Target, a VapC family toxin from Planctomycetia (possibly one domain of it): MIFLDTDHFSVATRRHDSKHATLCEQLRNATEPVFLPVVTVEEQLRGWLAQIHAARDEGRRVDGYRKLIRLIEVLPDWDVVPWDVEAAEEFIRQRKQGVRIGSQDLRIASLAITHDAILLTRNAKDFSRVVGLRFQSWLD
Starting binder, a 113-residue nanobody: DVQLQASGGGSVQAGGSLRLSCVASQNIDDFYAMGWYRQVPGSQRERVALIKFNRISIAGSVEGRFTISRDNAKNSIYLQMNNLKPEDSAVYYCRARDGYSYWGQGTQVTVSS

The two are predicted to dock like this:
């Protein structure tokens, strides 16, 4: 199983990103199926909600709502991995072992560990601290 | 700016076969997903088949009867429909996704008993 973080999901769903074609080709040539952690979905939603709330005029608010609607339209194409008890237990175990990265990053990592998935991420600095996580970047 | 042309619809008797084609105006490697949808008047469009990266998904109602494929050299996807039933009668649409959604014009499939 291959799990996408926010950066990889954004590139895969943004045609005009300079890395879009290369990432999609690599994902197409991969032998393992591609999944989207629900925490990645939450981060996307949180980002657009923050833009909508911070908008200083209705033109920017229209843009924020368009992006939210586009996300809602994209998600049915994806296999979303839910947060579950096994991932929550892994999260607690990592915290008890002293792993101190952001909670949402550790939740994504915990899902990846319990599914024996490779996480695609650009955040090697934080994720290198998580014991038992397989990760790499396809955007560097 | 993206155009999809669907073709291959028609009338057939129950138990028959049809093959739908969808040709894209650009390299289909630019899409993370392509698929087939169908719509009966008065209903929502329903997904019939999807290719997302390296995976194929087929709707349960047509599993074992319909097959989706792609041909990158022809910028095309296909829907092979076997053992057709009257309930498969609908307008069939192809769709492509790169973050935005692009729809082809529909092609009518009519299956008579």
């Amino acid at each position: 199983m291959i799990f996408l973080d926010t950066d990889h999901f954004s590139v895969a769903t943004r045609r005009h990103d300079s890395k879009h074609a290369t990432l999609c080709e690599q994902l197409r040539n991969a032998t393992e199926p591609v999944f989207l952690p629900v925490v990645t979905v939450e981060e996307q939603l949180r980002g657009w909600l923050a833009q909508i709330h911070a908008a200083r005029d209705e033109g920017r608010r229209v843009d924020g709502y368009r992006k939210l609607i586009r996300l809602i339209e994209v998600l049915p194409d994806w296999d979303v991995v839910p947060w579950d008890v096994e991932a929550a237990e892994e999260f607690i175990r990592q915290r008890k072992q002293g792993v101190r990265i952001g909670s949402q990053d550790l939740r994504i990592a915990s899902l990846a560990i319990t599914h024996d998935a490779i996480l695609l991420t650009r955040n090697a600095k934080d994720f290198s601290r998580v014991v038992g996580l397989r990760f790499q970047s396809w955007l560097d | 700016d993206v155009q999809l042309q669907a073709s291959g619809g028609g009338s057939v008797q129950a138990g028959g076969s049809l093959r739908l084609s969808c040709v894209a105006s650009q390299n289909i490697d630019d899409f993370y997903a392509m698929g087939w949808y169908r719509q009966v008047p008065g209903s929502q469009r329903e997904r019939v088949a999807l290719i997302k990266f390296n995976r194929i998904s087929i709707a349960g109602s047509v599993e074992g009867r319909f097959t989706i494929s792609r041909d990158n050299a022809k910028n095309s996807i296909y829907l092979q429909m076997n053992n057709l039933k009257p309930e498969d009668s609908a307008v069939y649409y192809c769709r492509a996704r790169d973050g935005y959604s692009y729809w082809g014009q529909g092609t009518q499939v009519t299956v008579s008993s």

VapC toxins are typically RNA-cutting enzymes held in check by a partner antitoxin. Here the nanobody sits on a surface built from helices, strands and the loops between them. Three features of the target matter most: a basic side with R15, R28 and R70; an acidic side with E73, D77 and D79; and a greasy patch formed by C24, L27, V34 and W78.

The starting binder meets all three. D29 and D98 pair with target arginines, K52 and R97 pair with target acids, and F53 covers the greasy patch. Y32 and Y100 add aromatic contacts.

Nobody has measured how tightly any of these binders holds the target: the structures and the binding outcomes are all computed predictions. Each change below is made to the best design so far, and residues are numbered sequentially along each chain.

## F53N

Does F53N impair binding of this binder to the target?

Result: Yes, binding is predicted to be heavily impaired, and the starting design remains the best design so far. F53 sits in CDR2, where its ring packs against the target's C24, L27, R28, V34 and W78. With N53, the model no longer settles on a pose it trusts. Asparagine is smaller and polar, so it probably cannot fill this greasy patch.

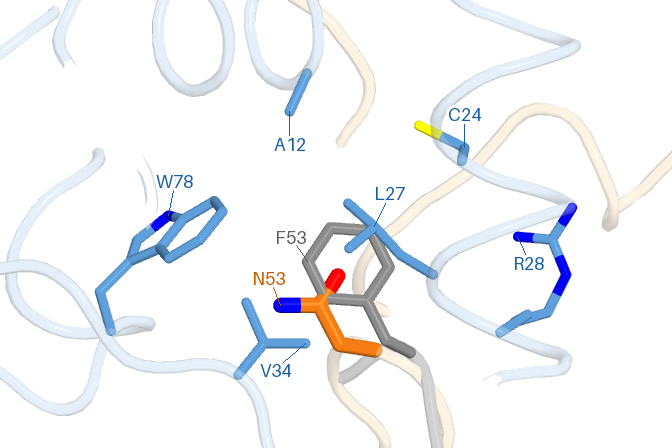
F53N, laid onto the earlier design's pose, with target residues A12, C24, L27, R28, V34 and W78; the old side chain is gray, the new one orange and the target's residues blue. The close-ups each come from a single predicted structure, whose polar contacts are dashed; the text follows the consensus of the predictions, so the two can differ.

## N54T

Weaker or stronger: the binder with N54T?

Result: Weaker, by a large predicted margin, so N54 stays. This CDR2 side chain hydrogen-bonds to the target's backbone at A30 and E32 and packs against R28. With T54, no reliable placement emerges. Threonine has a single hydroxyl where asparagine has an amide, so it likely cannot replace both hydrogen bonds.

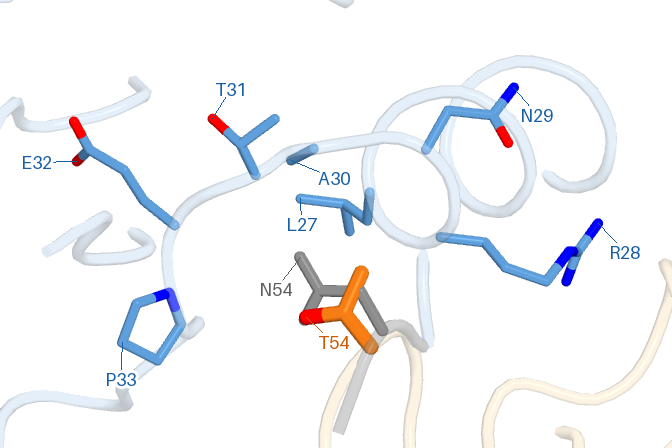
N54T with target residues L27, R28, N29, A30, T31, E32 and P33.

## F53E

I'm tempted to drop F53E from the panel. Would that mean missing a better binder?

Result: No, drop it; predicted binding declines sharply, and F53 is kept. This is the same CDR2 position that covers C24, L27, R28, V34 and W78 on the target. E53 leaves the model without a dependable pose. Target R28 is close by, but a charged side chain is presumably a poor match for the mostly greasy surface around it.

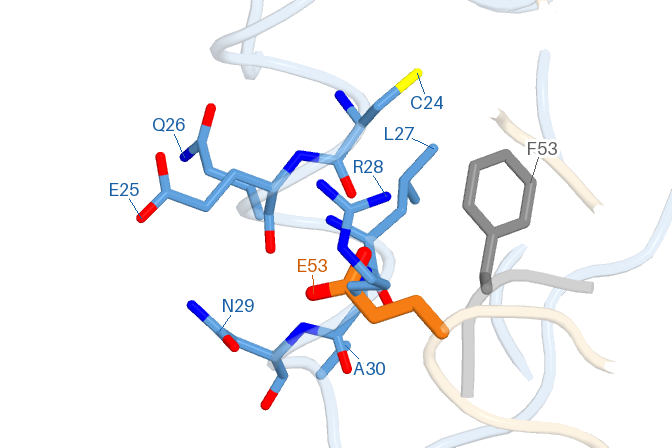
F53E, laid onto the earlier design's pose, with target residues C24, E25, Q26, L27, R28, N29 and A30.

## L50I

What happens to binding of the target when the binder carries L50I?

Result: Binding probably deteriorates, and by a lot, so L50 stays. L50 lies in CDR2 and makes only slight contact with the target's D77. The I50 mutant has no pose the model is sure of. Leucine and isoleucine are equally greasy and differ only in shape, and so slight a contact doesn't explain so large a predicted loss.

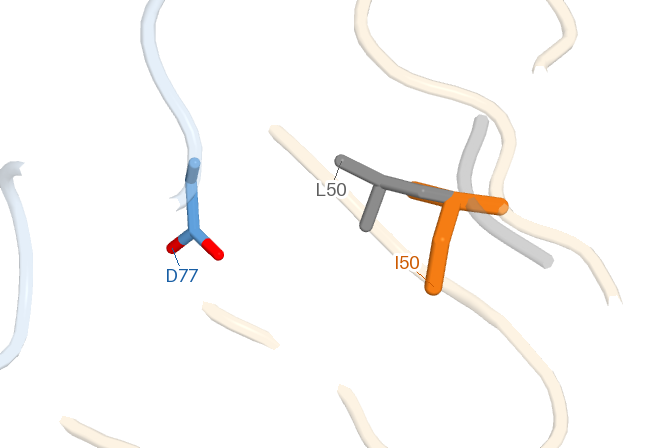
L50I with target residue D77.

## D98N

Does D98N undermine what the best design so far already does well against the target?

Result: Yes, it is predicted to undermine it badly, and D98 is retained. In CDR3, D98 forms a salt bridge with the target's R15, packs against it, and shares a backbone-to-backbone hydrogen bond with it. With N98, the predicted placement becomes unreliable. Asparagine is nearly the same size but uncharged, so the lost salt bridge is the likeliest reason.

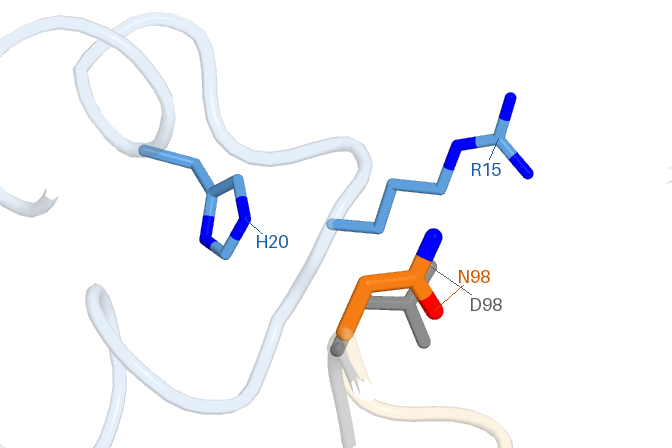
D98N, laid onto the earlier design's pose, with target residues R15 and H20.

## K52D

Does K52D impair binding of this binder to the target?

Result: Yes, a severe loss of binding is predicted, and K52 stays for now. This CDR2 lysine forms a salt bridge with the target's D79, hydrogen-bonds to the backbone of V34, and packs against D77 and W78. The D52 mutant yields no trustworthy pose. The change swaps a positive charge for a negative one beside two target aspartates, so repulsion is a reasonable inference.

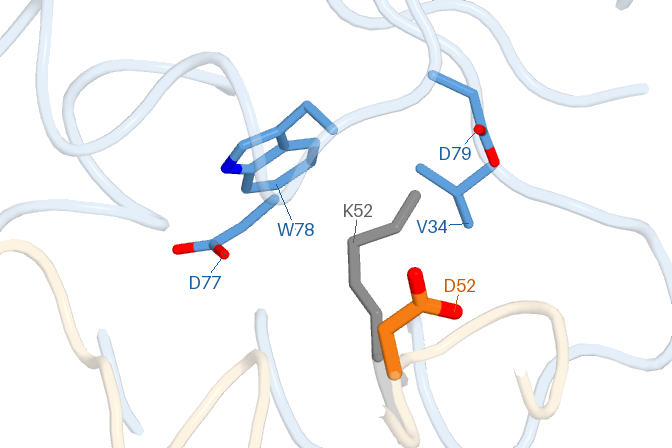
K52D with target residues V34, D77, W78 and D79.

## Y32H

Weaker or stronger: the binder with Y32H?

Result: Weaker, and the predicted drop is large, so Y32 is kept. From CDR1, Y32 packs against the target's T13, D77 and W78 and hydrogen-bonds to D77. With H32, the model cannot place the binder with confidence. Histidine has a smaller ring and no hydroxyl, so it probably covers less of this surface.

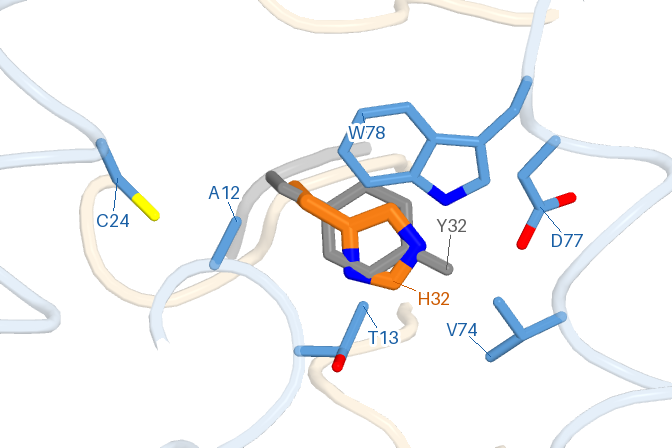
Y32H with target residues A12, T13, C24, V74, D77 and W78.

## Y102K

I'm tempted to drop Y102K from the panel. Would that mean missing a better binder?

Result: No, drop it; the model expects much weaker binding, and Y102 remains. Y102, in CDR3, only grazes the target's R15. K102 comes without a firm pose. Lysine puts a positive charge near a target arginine, which may be unfavorable, but the slight original contact doesn't account for the size of the loss.

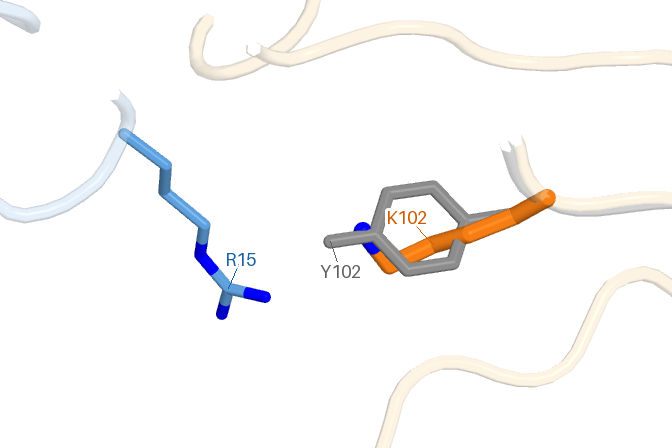
Y102K, laid onto the earlier design's pose, with target residue R15.

## F31S

What happens to binding of the target when the binder carries F31S?

Result: Binding probably deteriorates substantially, so F31 stays. F31 is a CDR1 residue that lightly touches the target's R28. This time there is a pose to read, and it has shifted. S31 hydrogen-bonds to H20, and D30 now packs against C24 and R28 and forms a salt bridge with R28. In exchange, Q26 loses its hydrogen bond to R15, and D29 loses its packing and backbone hydrogen bond with R28. Serine lacks the bulky ring, which may be what lets the loop resettle less favorably.

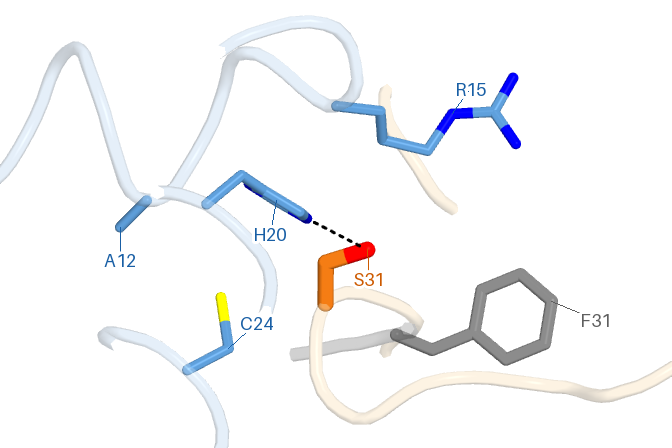
F31S with target residues A12, R15, H20 and C24.

## K52M

Does K52M undermine what the best design so far already does well against the target?

Result: No, it builds on it; binding is predicted to improve, and K52M is carried forward. M52 gives up the salt bridge with the target's D79 and the hydrogen bond to the backbone of V34, yet it still packs against D77 and W78. Methionine is long and greasy, so it plausibly suits the flank of W78 well enough to outweigh the lost polar contacts.

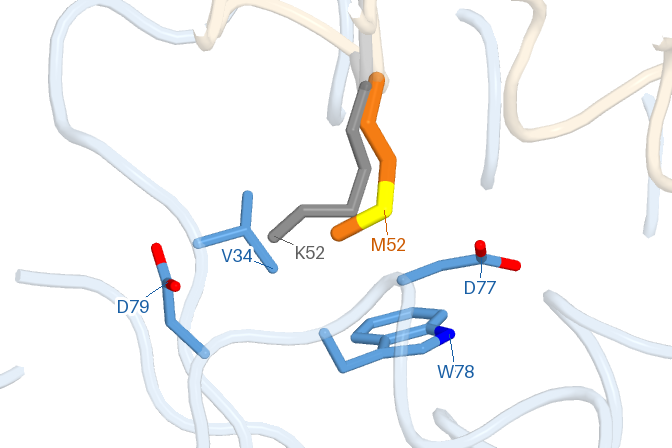
K52M with target residues V34, D77, W78 and D79.

## S57K

Does S57K impair binding of this binder to the target?

Result: No, it is predicted to improve binding, and S57K joins K52M in the best design so far. S57, toward the end of CDR2, has no steady contact with the target. K57 forms a salt bridge with D79 and hydrogen-bonds to the backbone of D77. Elsewhere, the binder's D1 gains a salt bridge with R15. A long positive side chain reaching an acidic patch is the likely benefit.

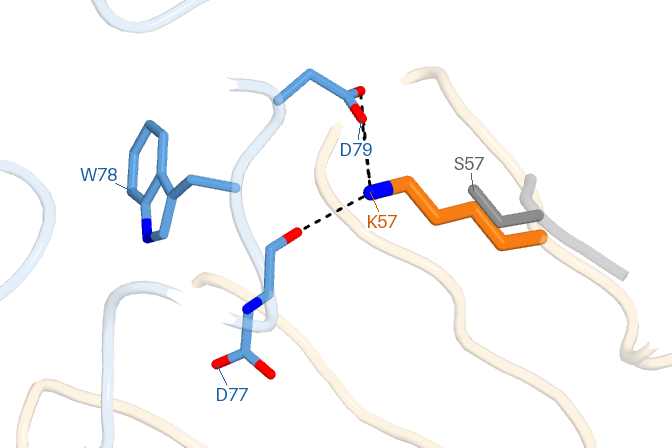
S57K with target residues D77, W78 and D79.

## R55T

Weaker or stronger: the binder with R55T?

Result: Neither; predicted binding is about the same, so the change is not carried forward. In the best design so far, R55 of CDR2 forms a salt bridge with the target's D79. T55 loses it and merely brushes P33. K57 also pairs with D79, which may be why losing one positive partner costs so little here.

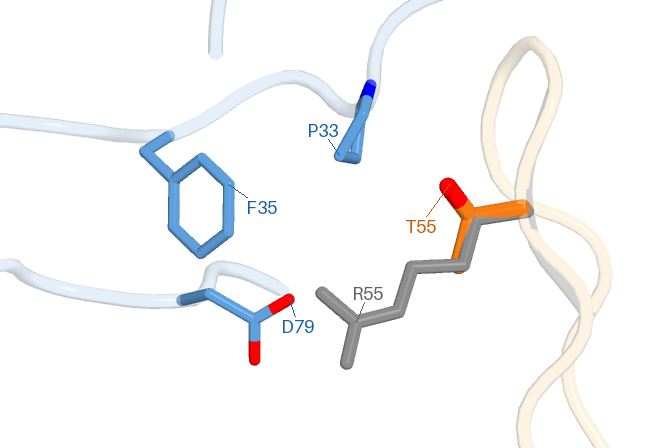
R55T with target residues P33, F35 and D79.

## G99D

I'm tempted to drop G99D from the panel. Would that mean missing a better binder?

Result: Yes, keep it; it is predicted to bind better, and G99D is added to K52M/S57K. G99, in CDR3, touches the target's T13, R70 and V74 only lightly. D99 packs against T13 and shares a backbone-to-backbone hydrogen bond with it, while F31 gains packing on R15. Glycine has no side chain to pack with, so the added bulk probably helps.

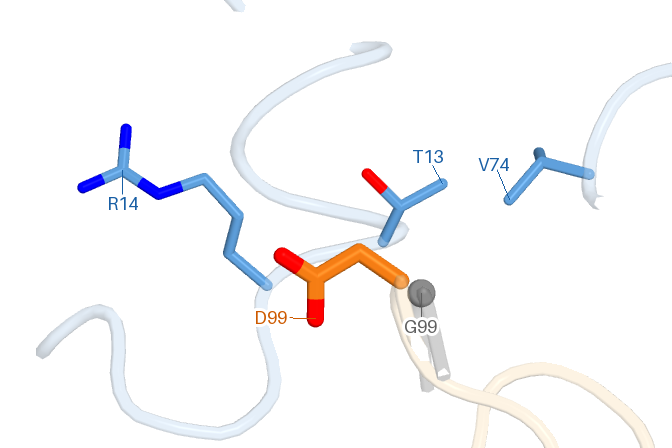
G99D with target residues T13, R14 and V74.

## Q26T

What happens to binding of the target when the binder carries Q26T?

Result: Binding probably stays level, so Q26 is left in place. Q26, in CDR1, makes only marginal contact with the target's R15, and T26 makes no steady contact at all. With so little there to lose, a flat prediction is unsurprising.

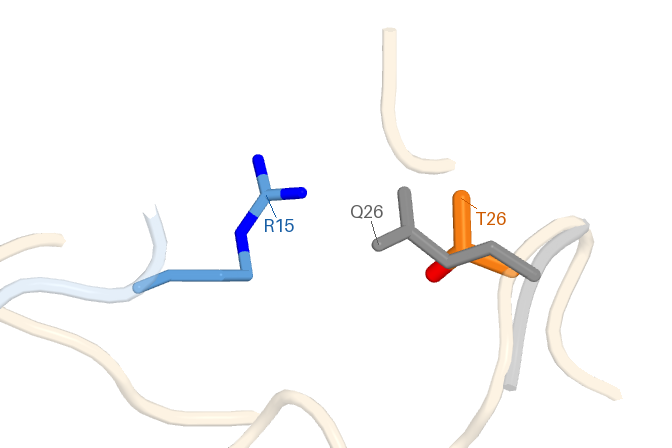
Q26T with target residue R15.

## Q26E

Does Q26E undermine what the best design so far already does well against the target?

Result: No, it is predicted to keep pace, but with no gain it is not carried forward. E26 turns the marginal contact into a salt bridge with the target's R15. Meanwhile, F53 loses its packing on R28. R15 already pairs with D1 and D98, so a third acidic partner may add little.

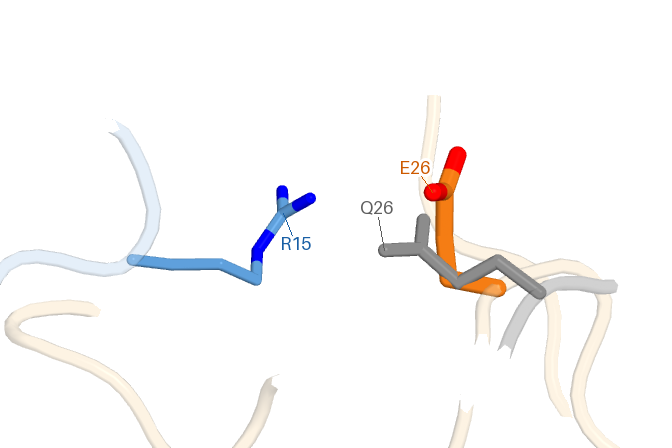
Q26E with target residue R15.

## Y32I

Does Y32I impair binding of this binder to the target?

Result: Yes, strongly, according to the model, so Y32 stays. I32 still packs against the target's T13 but loses D77 and W78, including the hydrogen bond to D77. R97 also loses its hydrogen bond to the backbone of E73. Isoleucine is greasy but has neither ring nor hydroxyl, so it likely cannot cover what tyrosine does.

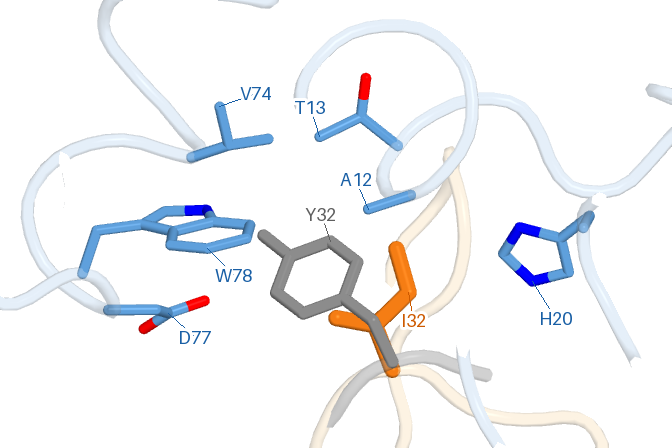
Y32I with target residues A12, T13, H20, V74, D77 and W78.

## The final design

The best design overall is K52M/S57K/G99D, predicted to bind far better than the starting binder, with a confident interface.

Final binder: DVQLQASGGGSVQAGGSLRLSCVASQNIDDFYAMGWYRQVPGSQRERVALIMFNRIKIAGSVEGRFTISRDNAKNSIYLQMNNLKPEDSAVYYCRARDDYSYWGQGTQVTVSS

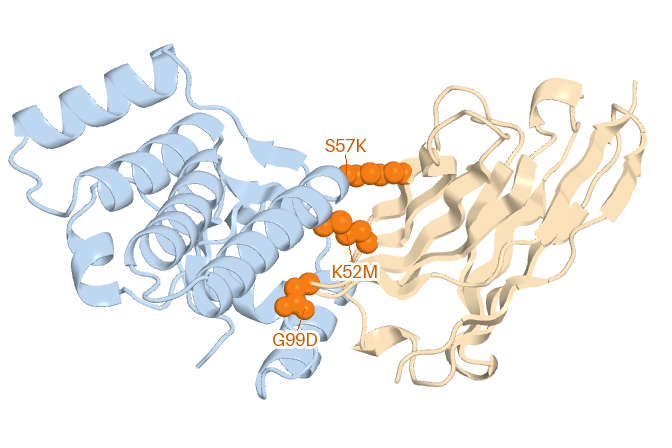
The whole final complex, with the target in pale blue, the binder in pale orange, and the side chains that differ from the start as orange spheres.

## What this target wants from a binder

The predictions favor a large aromatic at 53, over the greasy patch of C24, L27, V34 and W78; neither a small polar residue nor an acid replaces it. They favor tyrosine at 32, where histidine and isoleucine both fall well short.

The target's acidic side, D77 and D79, rewards positive charge, but placement matters. Lysine works well at 57, while 52 does better with greasy methionine than with lysine, and aspartate there is strongly disfavored. Arginine at 55 looks dispensable once K57 is present.

The target's R15 calls for an acid at 98, where even asparagine is predicted to cost a great deal. Position 26 is tolerant: neither threonine nor glutamate shifts the prediction. At 99, aspartate beats glycine, though its contacts don't show that its charge is what matters.

Asparagine at 54 is worth keeping for its hydrogen bonds to the loop at A30 and E32. Leucine at 50, phenylalanine at 31 and tyrosine at 102 are also best left alone, although only one replacement was tried at each and the contacts only partly explain the losses. Above all, avoid placing acids against D77 and D79, or polar side chains over the greasy patch.